The target is a helix-turn-helix transcriptional regulator from Actinoalloteichus.

Target sequence: MTVSDSESWTIAEALNRLIDDYKERTGQPKLSIRALTRQMRSDGVTISHGTLQNLVNGSHGNPGRELQNSLARFFGVSPVYFDAPPTSLEVEVMGRFADLSPERQEAVLQLINDLHAEEHPPGETGDYRPR

Starting nanobody, numbered sequentially along the chain: QVQLQESGGGLEQPGGSLRLSCATSGVTSDINNLGWYRQAPGKQRELVATFIGRGNINYADFVEGRFTISRDNAKNTVYLQMNGLRPEDTAVYYCHAERLVGGFGLSIQYWGQGTQVTVSS

In silico complex, binder last:
Amino acid sequence: MTVSDSESWTIAEALNRLIDDYKERTGQPKLSIRALTRQMRSDGVTISHGTLQNLVNGSHGNPGRELQNSLARFFGVSPVYFDAPPTSLEVEVMGRFADLSPERQEAVLQLINDLHAEEHPPGETGDYRPR
Amino acid sequence: QVQLQESGGGLEQPGGSLRLSCATSGVTSDINNLGWYRQAPGKQRELVATFIGRGNINYADFVEGRFTISRDNAKNTVYLQMNGLRPEDTAVYYCHAERLVGGFGLSIQYWGQGTQVTVSS
């Protein structure tokens, strides 16, 4: 299977977008990197101020997957966010989701979970047969 | 599912105090923000104060130390203590929660019905 990689972004580009969104949605437009580091640590992320600064500036090339996962959890995104920007289809889906009522948003999430479970049933090797 | 119910609004004199309460249910560990917004007639809804994540709090600049957000987890209640009330604080106050879901910053925003605060001019 061939995967197109016609679009990509640096860790710095991805992270700066997440930080800008975080500032907006939390009402902290003047939030400094130092203050953000404190909020991340208060929320359980292991990161130094210097490491965050270097990631934001682009001086830190390849943070480990564990740090990427911690950042993703803090910002509420999938770890794959750092691999590539969202596609046009993903942006459209996110926008339509945002336009729904909370009740319908919850229903869509439940449907996705149900369908995923149907396509990915618990393991069938060795332990039991679910029929 | 998240449900939010406000109470405690009313009429006050300038300089007076009110305590708003928000009874919460269905709040789980994936709720990232929980707090208060307000909307005056003809204005956009604006943040007043919110808990962010597990231990952070943000107050809007206009609060100027007059309001305090707090919570009682045993009672599943979030409070807004409002002191030094001004006519400009007249608005409908909404309890708000944000649940972060999905991979690209998707969220569900939950709102209560609102409680009116009126500060006489």

All structures and effects described here are computational predictions of the binding interface, not measurements.

In this model, changing asparagine 32 to tyrosine in CDR1 and leucine 106 to methionine in CDR3 appears to improve binding. Asn32 only grazes target Arg25, whereas the tyrosine packs against target Tyr22 and Arg25 and hydrogen-bonds to the Phe74 backbone. Met106 keeps the leucine's hydrophobic partners, target Met94 and Phe97, and binder Arg54 gains a salt bridge to target Asp43. Neither edit can be credited alone, and both are carried forward.

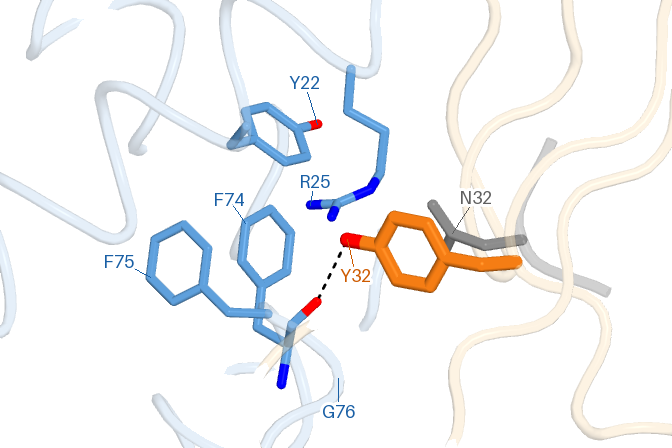
Asparagine 32 to tyrosine beside target Tyr22, Arg25 and Phe74, with the old side chain gray, the new one orange and target residues blue. Dashes in these pictures mark polar contacts in a single prediction; the discussion ignores those that don't recur across predictions.

The variant combining isoleucine 52 to serine in CDR2 with glycine 103 to glutamine in CDR3 looks like a step backward in predicted binding. The small, polar serine trades packing on target Tyr22 and Thr26 for a hydrogen bond to Asp43, while Gln103 preserves the backbone bond to target Ser78. The pose shifts and binder Tyr32 loses contacts, suggesting that Ile52 may help seat the nanobody.

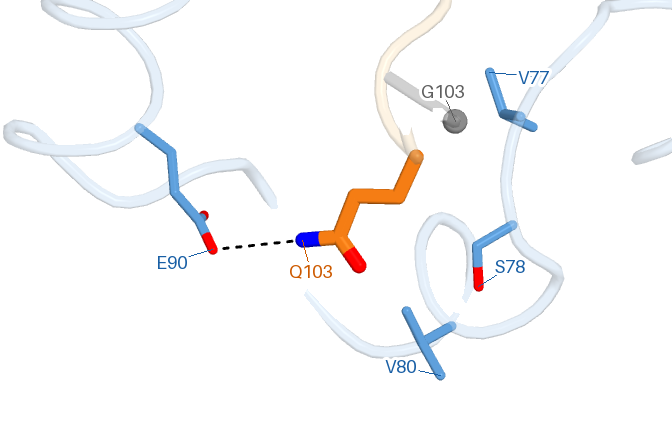
Glycine 103 to glutamine near target Val77, Ser78 and Val80.

Relative to the best design so far, arginine 54 to asparagine in CDR2 with glycine 105 to asparagine in CDR3 is predicted to weaken the association greatly. The neutral Asn54 hydrogen-bonds to target Tyr22 but gives up the arginine's salt bridge and hydrogen bonds with Asp43. Asn105 bonds to target Asp21 and Arg25, where glycine made little contact. These new bonds evidently fail to compensate, and binder Ile52 also loses its packing on target Tyr22.

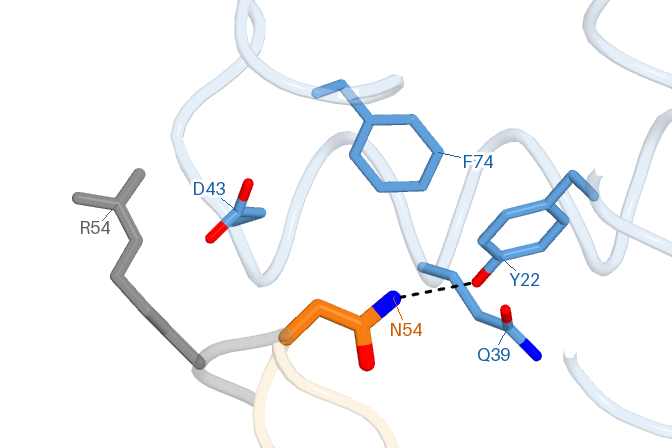
Arginine 54 to asparagine among target Tyr22, Gln39, Asp43 and Phe74.

With phenylalanine 104 to isoleucine and serine 107 to valine, both in CDR3, the variant is expected to bind about as well as the best design so far. Ile104 still packs on target Met94 and exchanges Tyr81 for Glu90, so an aromatic ring seems dispensable here. Position 107 stays at the margin of the interface with either side chain. Neither edit is kept.

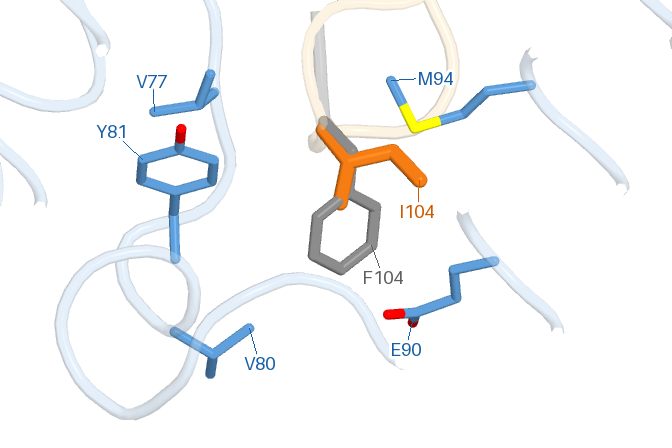
Phenylalanine 104 to isoleucine near target Tyr81, Glu90 and Met94.

In this model, glycine 105 to valine with tyrosine 110 to phenylalanine, both in CDR3, appears to leave the nanobody far worse at binding. No reliable complex emerges, so any explanation is tentative. Phenylalanine lacks the hydroxyl with which Tyr110 can bond to target Glu106, and a branched valine may restrict a loop that needs glycine's flexibility.

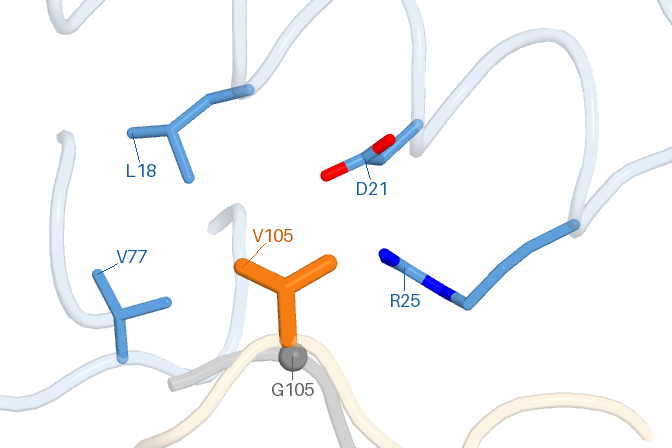
Glycine 105 to valine near target Asp21, Arg25 and Val77.

Changing isoleucine 108 to phenylalanine, alone in CDR3, looks like a large predicted setback. The isoleucine nestles against Phe97, Pro102, Gln105 and Glu106 on the target's helices, but the variant cannot be placed with confidence. A rigid aromatic ring is plausibly the wrong shape for this site, despite being hydrophobic.

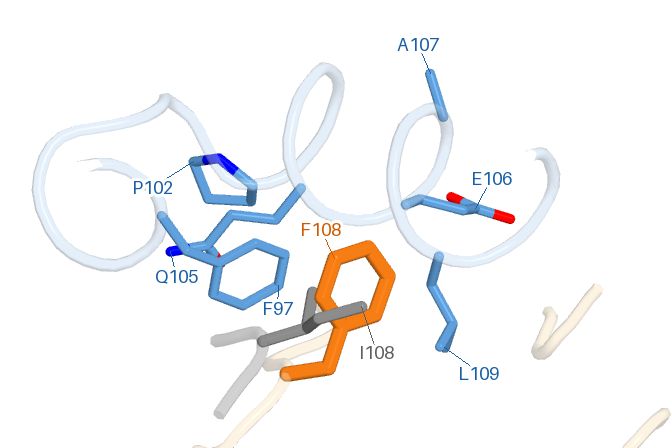
Isoleucine 108 to phenylalanine beside target Phe97, Pro102, Gln105 and Glu106.

Relative to the best design so far, phenylalanine 104 to methionine with glycine 105 to tyrosine is predicted to weaken the association sharply. Tyr105 packs on target Leu18, Asp21, Val77 and Met94 and hydrogen-bonds to Asp21. Met104, however, finds no lasting partner, where phenylalanine rested on target Tyr81 and Met94. The bulky tyrosine may be displacing its neighbour.

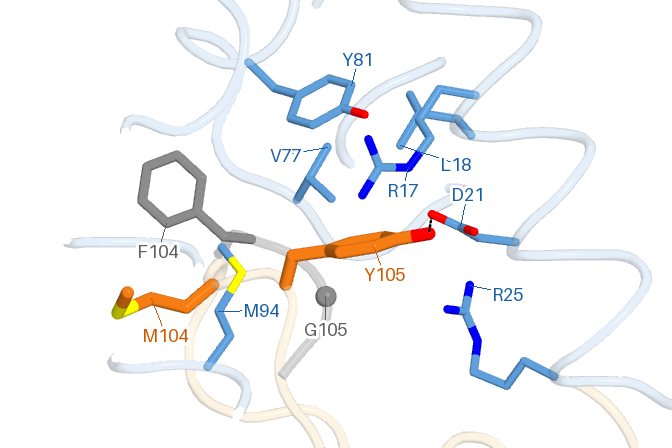
Glycine 105 to tyrosine and phenylalanine 104 to methionine near target Asp21, Val77, Tyr81 and Met94.

The variant with arginine 54 to alanine and glycine 103 to leucine is probably a weaker binder than the best design so far, by prediction. Alanine retains a backbone hydrogen bond to target Asp43 but cannot form the salt bridge. Leu103 merely brushes target Ser78 and Tyr81, and the glycine's backbone bond to Ser78 disappears. Either loss could be responsible.

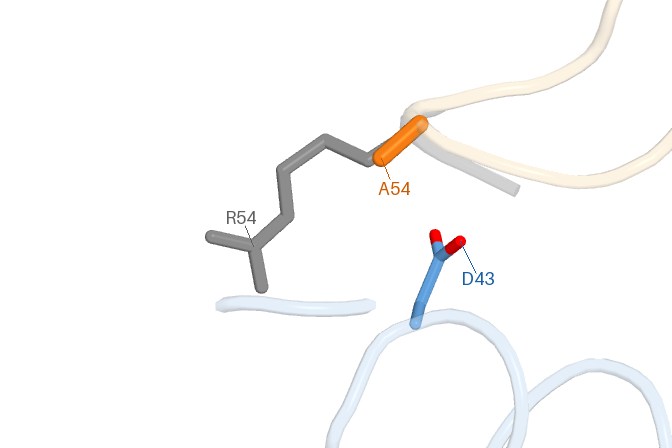
Arginine 54 to alanine beside target Asp43.

In this model, tyrosine 32 to alanine with glycine 55 to histidine in CDR2 appears to make the nanobody better at binding. Ala32 surrenders the tyrosine's packing and hydrogen bond, while His55 packs on target Ser42 in place of a backbone bond. Binder Asn33 gains a hydrogen bond to the target's Arg25 backbone, but binder Arg54 loses its bonds to target Asp43. The contacts do not readily explain the gain, though they imply that neither Tyr32 nor that salt bridge is essential. Both edits are carried forward.

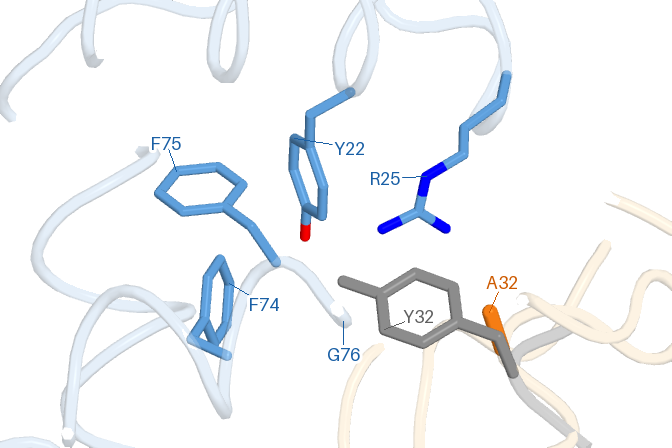
Tyrosine 32 to alanine beside target Tyr22, Arg25 and Phe74.

The pairing of glutamate 98 to leucine and glycine 103 to tryptophan, both in CDR3, looks like a major step backward in predicted binding. Beforehand, Glu98 lies against target Arg25 and Gly103 bonds backbone to backbone with target Ser78; afterwards, no dependable pose is found. Tryptophan may be too large for this close approach, although the leucine also removes a charge beside Arg25.

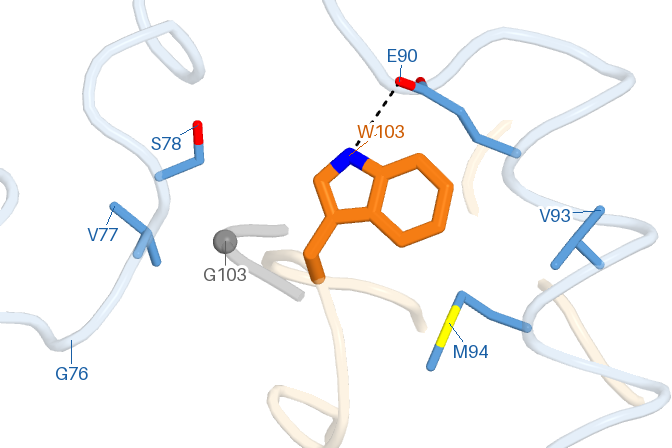
Glycine 103 to tryptophan near target Val77, Ser78 and Met94.

Relative to the best design so far, asparagine 58 to leucine in CDR2 with methionine 106 to tryptophan is predicted to weaken the association considerably. Leucine still packs on target Gln28 but cannot reproduce the asparagine's hydrogen bonds to the Thr26 and Gly27 backbone. Trp106 adds target Val93 to Met94 and Phe97, yet binder Phe104 loses its hold on Met94. Lost polar anchoring and crowding could both contribute.

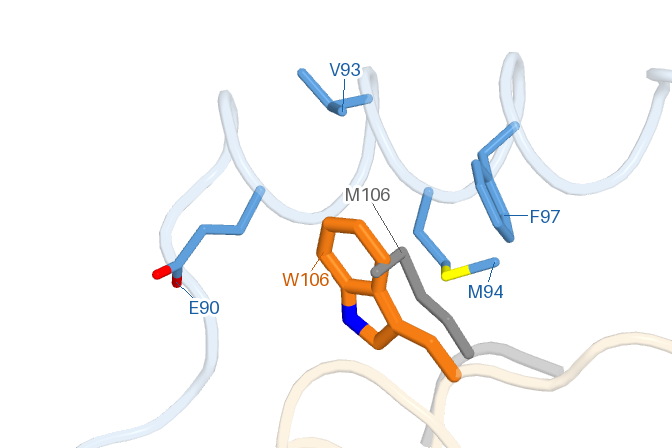
Methionine 106 to tryptophan against target Val93, Met94 and Phe97.

With isoleucine 108 to aspartate, the variant is expected to be a weaker binder than the best design so far. Aspartate makes no persistent contact, as might be expected of a negative charge facing target Phe97 and Glu106. Binder Val101 and Met106 also come away from target Phe97, suggesting that Ile108 supports the whole hydrophobic cluster.

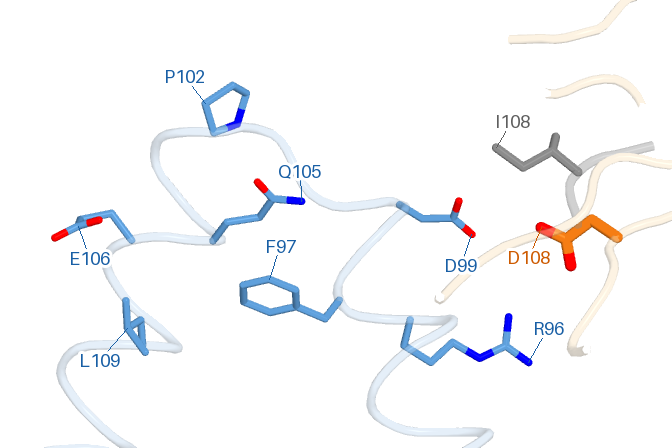
Isoleucine 108 to aspartate near target Phe97, Gln105 and Glu106.

In this model, glycine 105 to alanine appears to leave the nanobody worse at binding. Glycine only skims target Val77, and alanine similarly skims Gly76 and Val77, so the contacts offer little explanation. Since a lone methyl group is costly, and every variant with a larger residue here also fares poorly, the loop probably relies on a backbone shape that glycine adopts most easily.

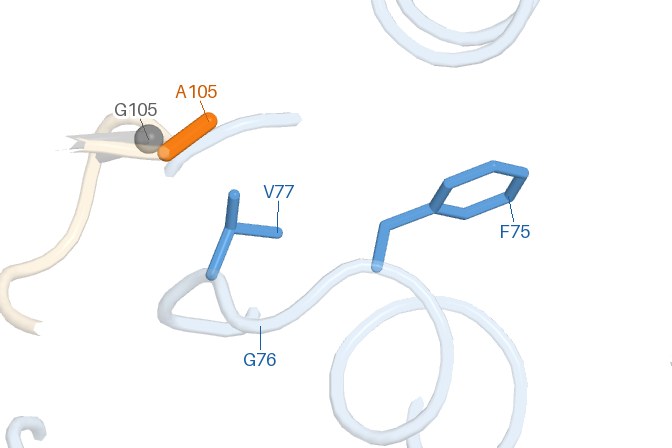
Glycine 105 to alanine beside target Phe75, Gly76 and Val77.

Changing phenylalanine 104 to arginine looks like an improvement in predicted binding. The arginine leaves target Val80 but keeps the packing on Tyr81 and Met94 and adds Pro86. It also hydrogen-bonds to the target's Ala84 backbone and forms a salt bridge with Glu90. Its long aliphatic stem seems to stand in for the ring, while its charged tip reaches polar partners that phenylalanine and isoleucine cannot bond to. The edit is carried forward.

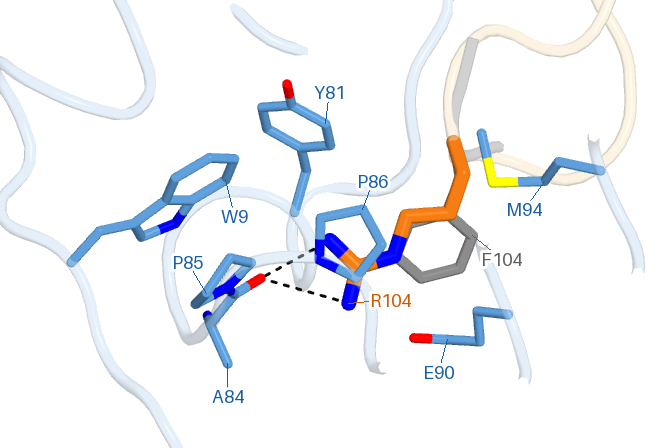
Phenylalanine 104 to arginine among target Tyr81, Ala84, Pro86, Glu90 and Met94.

Relative to the best design so far, alanine 32 to tyrosine with glutamate 98 to leucine is predicted to leave the association essentially unchanged. This time Tyr32 only grazes target Arg25 and Phe74, and Leu98 packs on Arg25 as glutamate did. Leucine thus seems tolerable here, which points toward Trp103 as the cause of the earlier lost pose. Neither edit is kept.

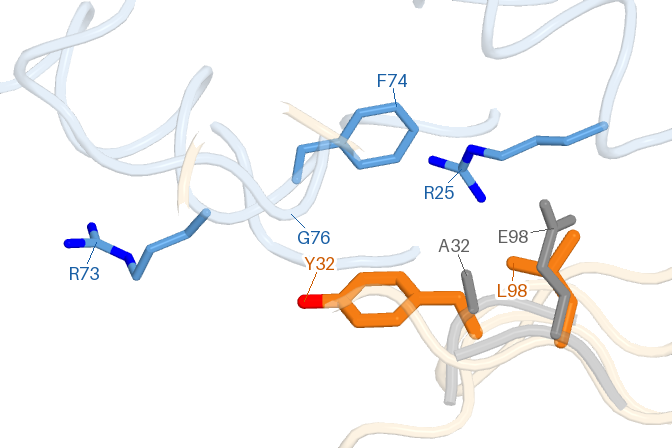
Alanine 32 to tyrosine and glutamate 98 to leucine near target Arg25 and Phe74.

The best design overall differs from the start by asparagine 32 to alanine, glycine 55 to histidine, phenylalanine 104 to arginine and leucine 106 to methionine. It has a confidently modelled interface and is predicted to bind far better than the starting nanobody.

Final sequence: QVQLQESGGGLEQPGGSLRLSCATSGVTSDIANLGWYRQAPGKQRELVATFIGRHNINYADFVEGRFTISRDNAKNTVYLQMNGLRPEDTAVYYCHAERLVGGRGMSIQYWGQGTQVTVSS

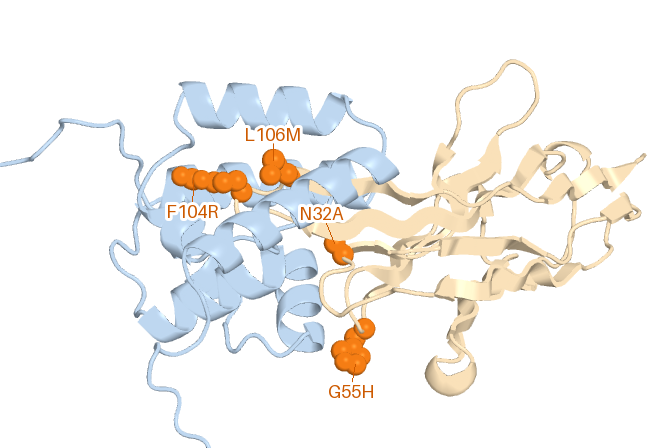
The whole final complex, with the target pale blue, the binder pale orange and side chains that differ from the start shown as orange spheres.

Against this target, the predictions favor a CDR3 that covers the surface around target Met94, Phe97 and Leu109 with moderately sized hydrophobic side chains: Val101, Met106 and especially Ile108, where both an aromatic ring and a negative charge are detrimental. Binder position 104 does best with arginine, which combines packing with a salt bridge to target Glu90. Glycine is preferred at 105 and, on less direct evidence, at 103, whose backbone meets target Ser78, so bulk is best avoided at both.

The predictions also favor keeping the binder's hydrophobic Ile52 against target Tyr22 and Thr26, Asn58 bonded to the target's Thr26 and Gly27 backbone, and Tyr110 bonded to target Glu106, although these are tested only in paired edits. The same caution applies to Arg54 and to His55, which rests on target Ser42. Binder positions 32, 98 and 107 appear more permissive. Throughout, added contacts seem to count for little when they disturb the packing of neighbouring residues.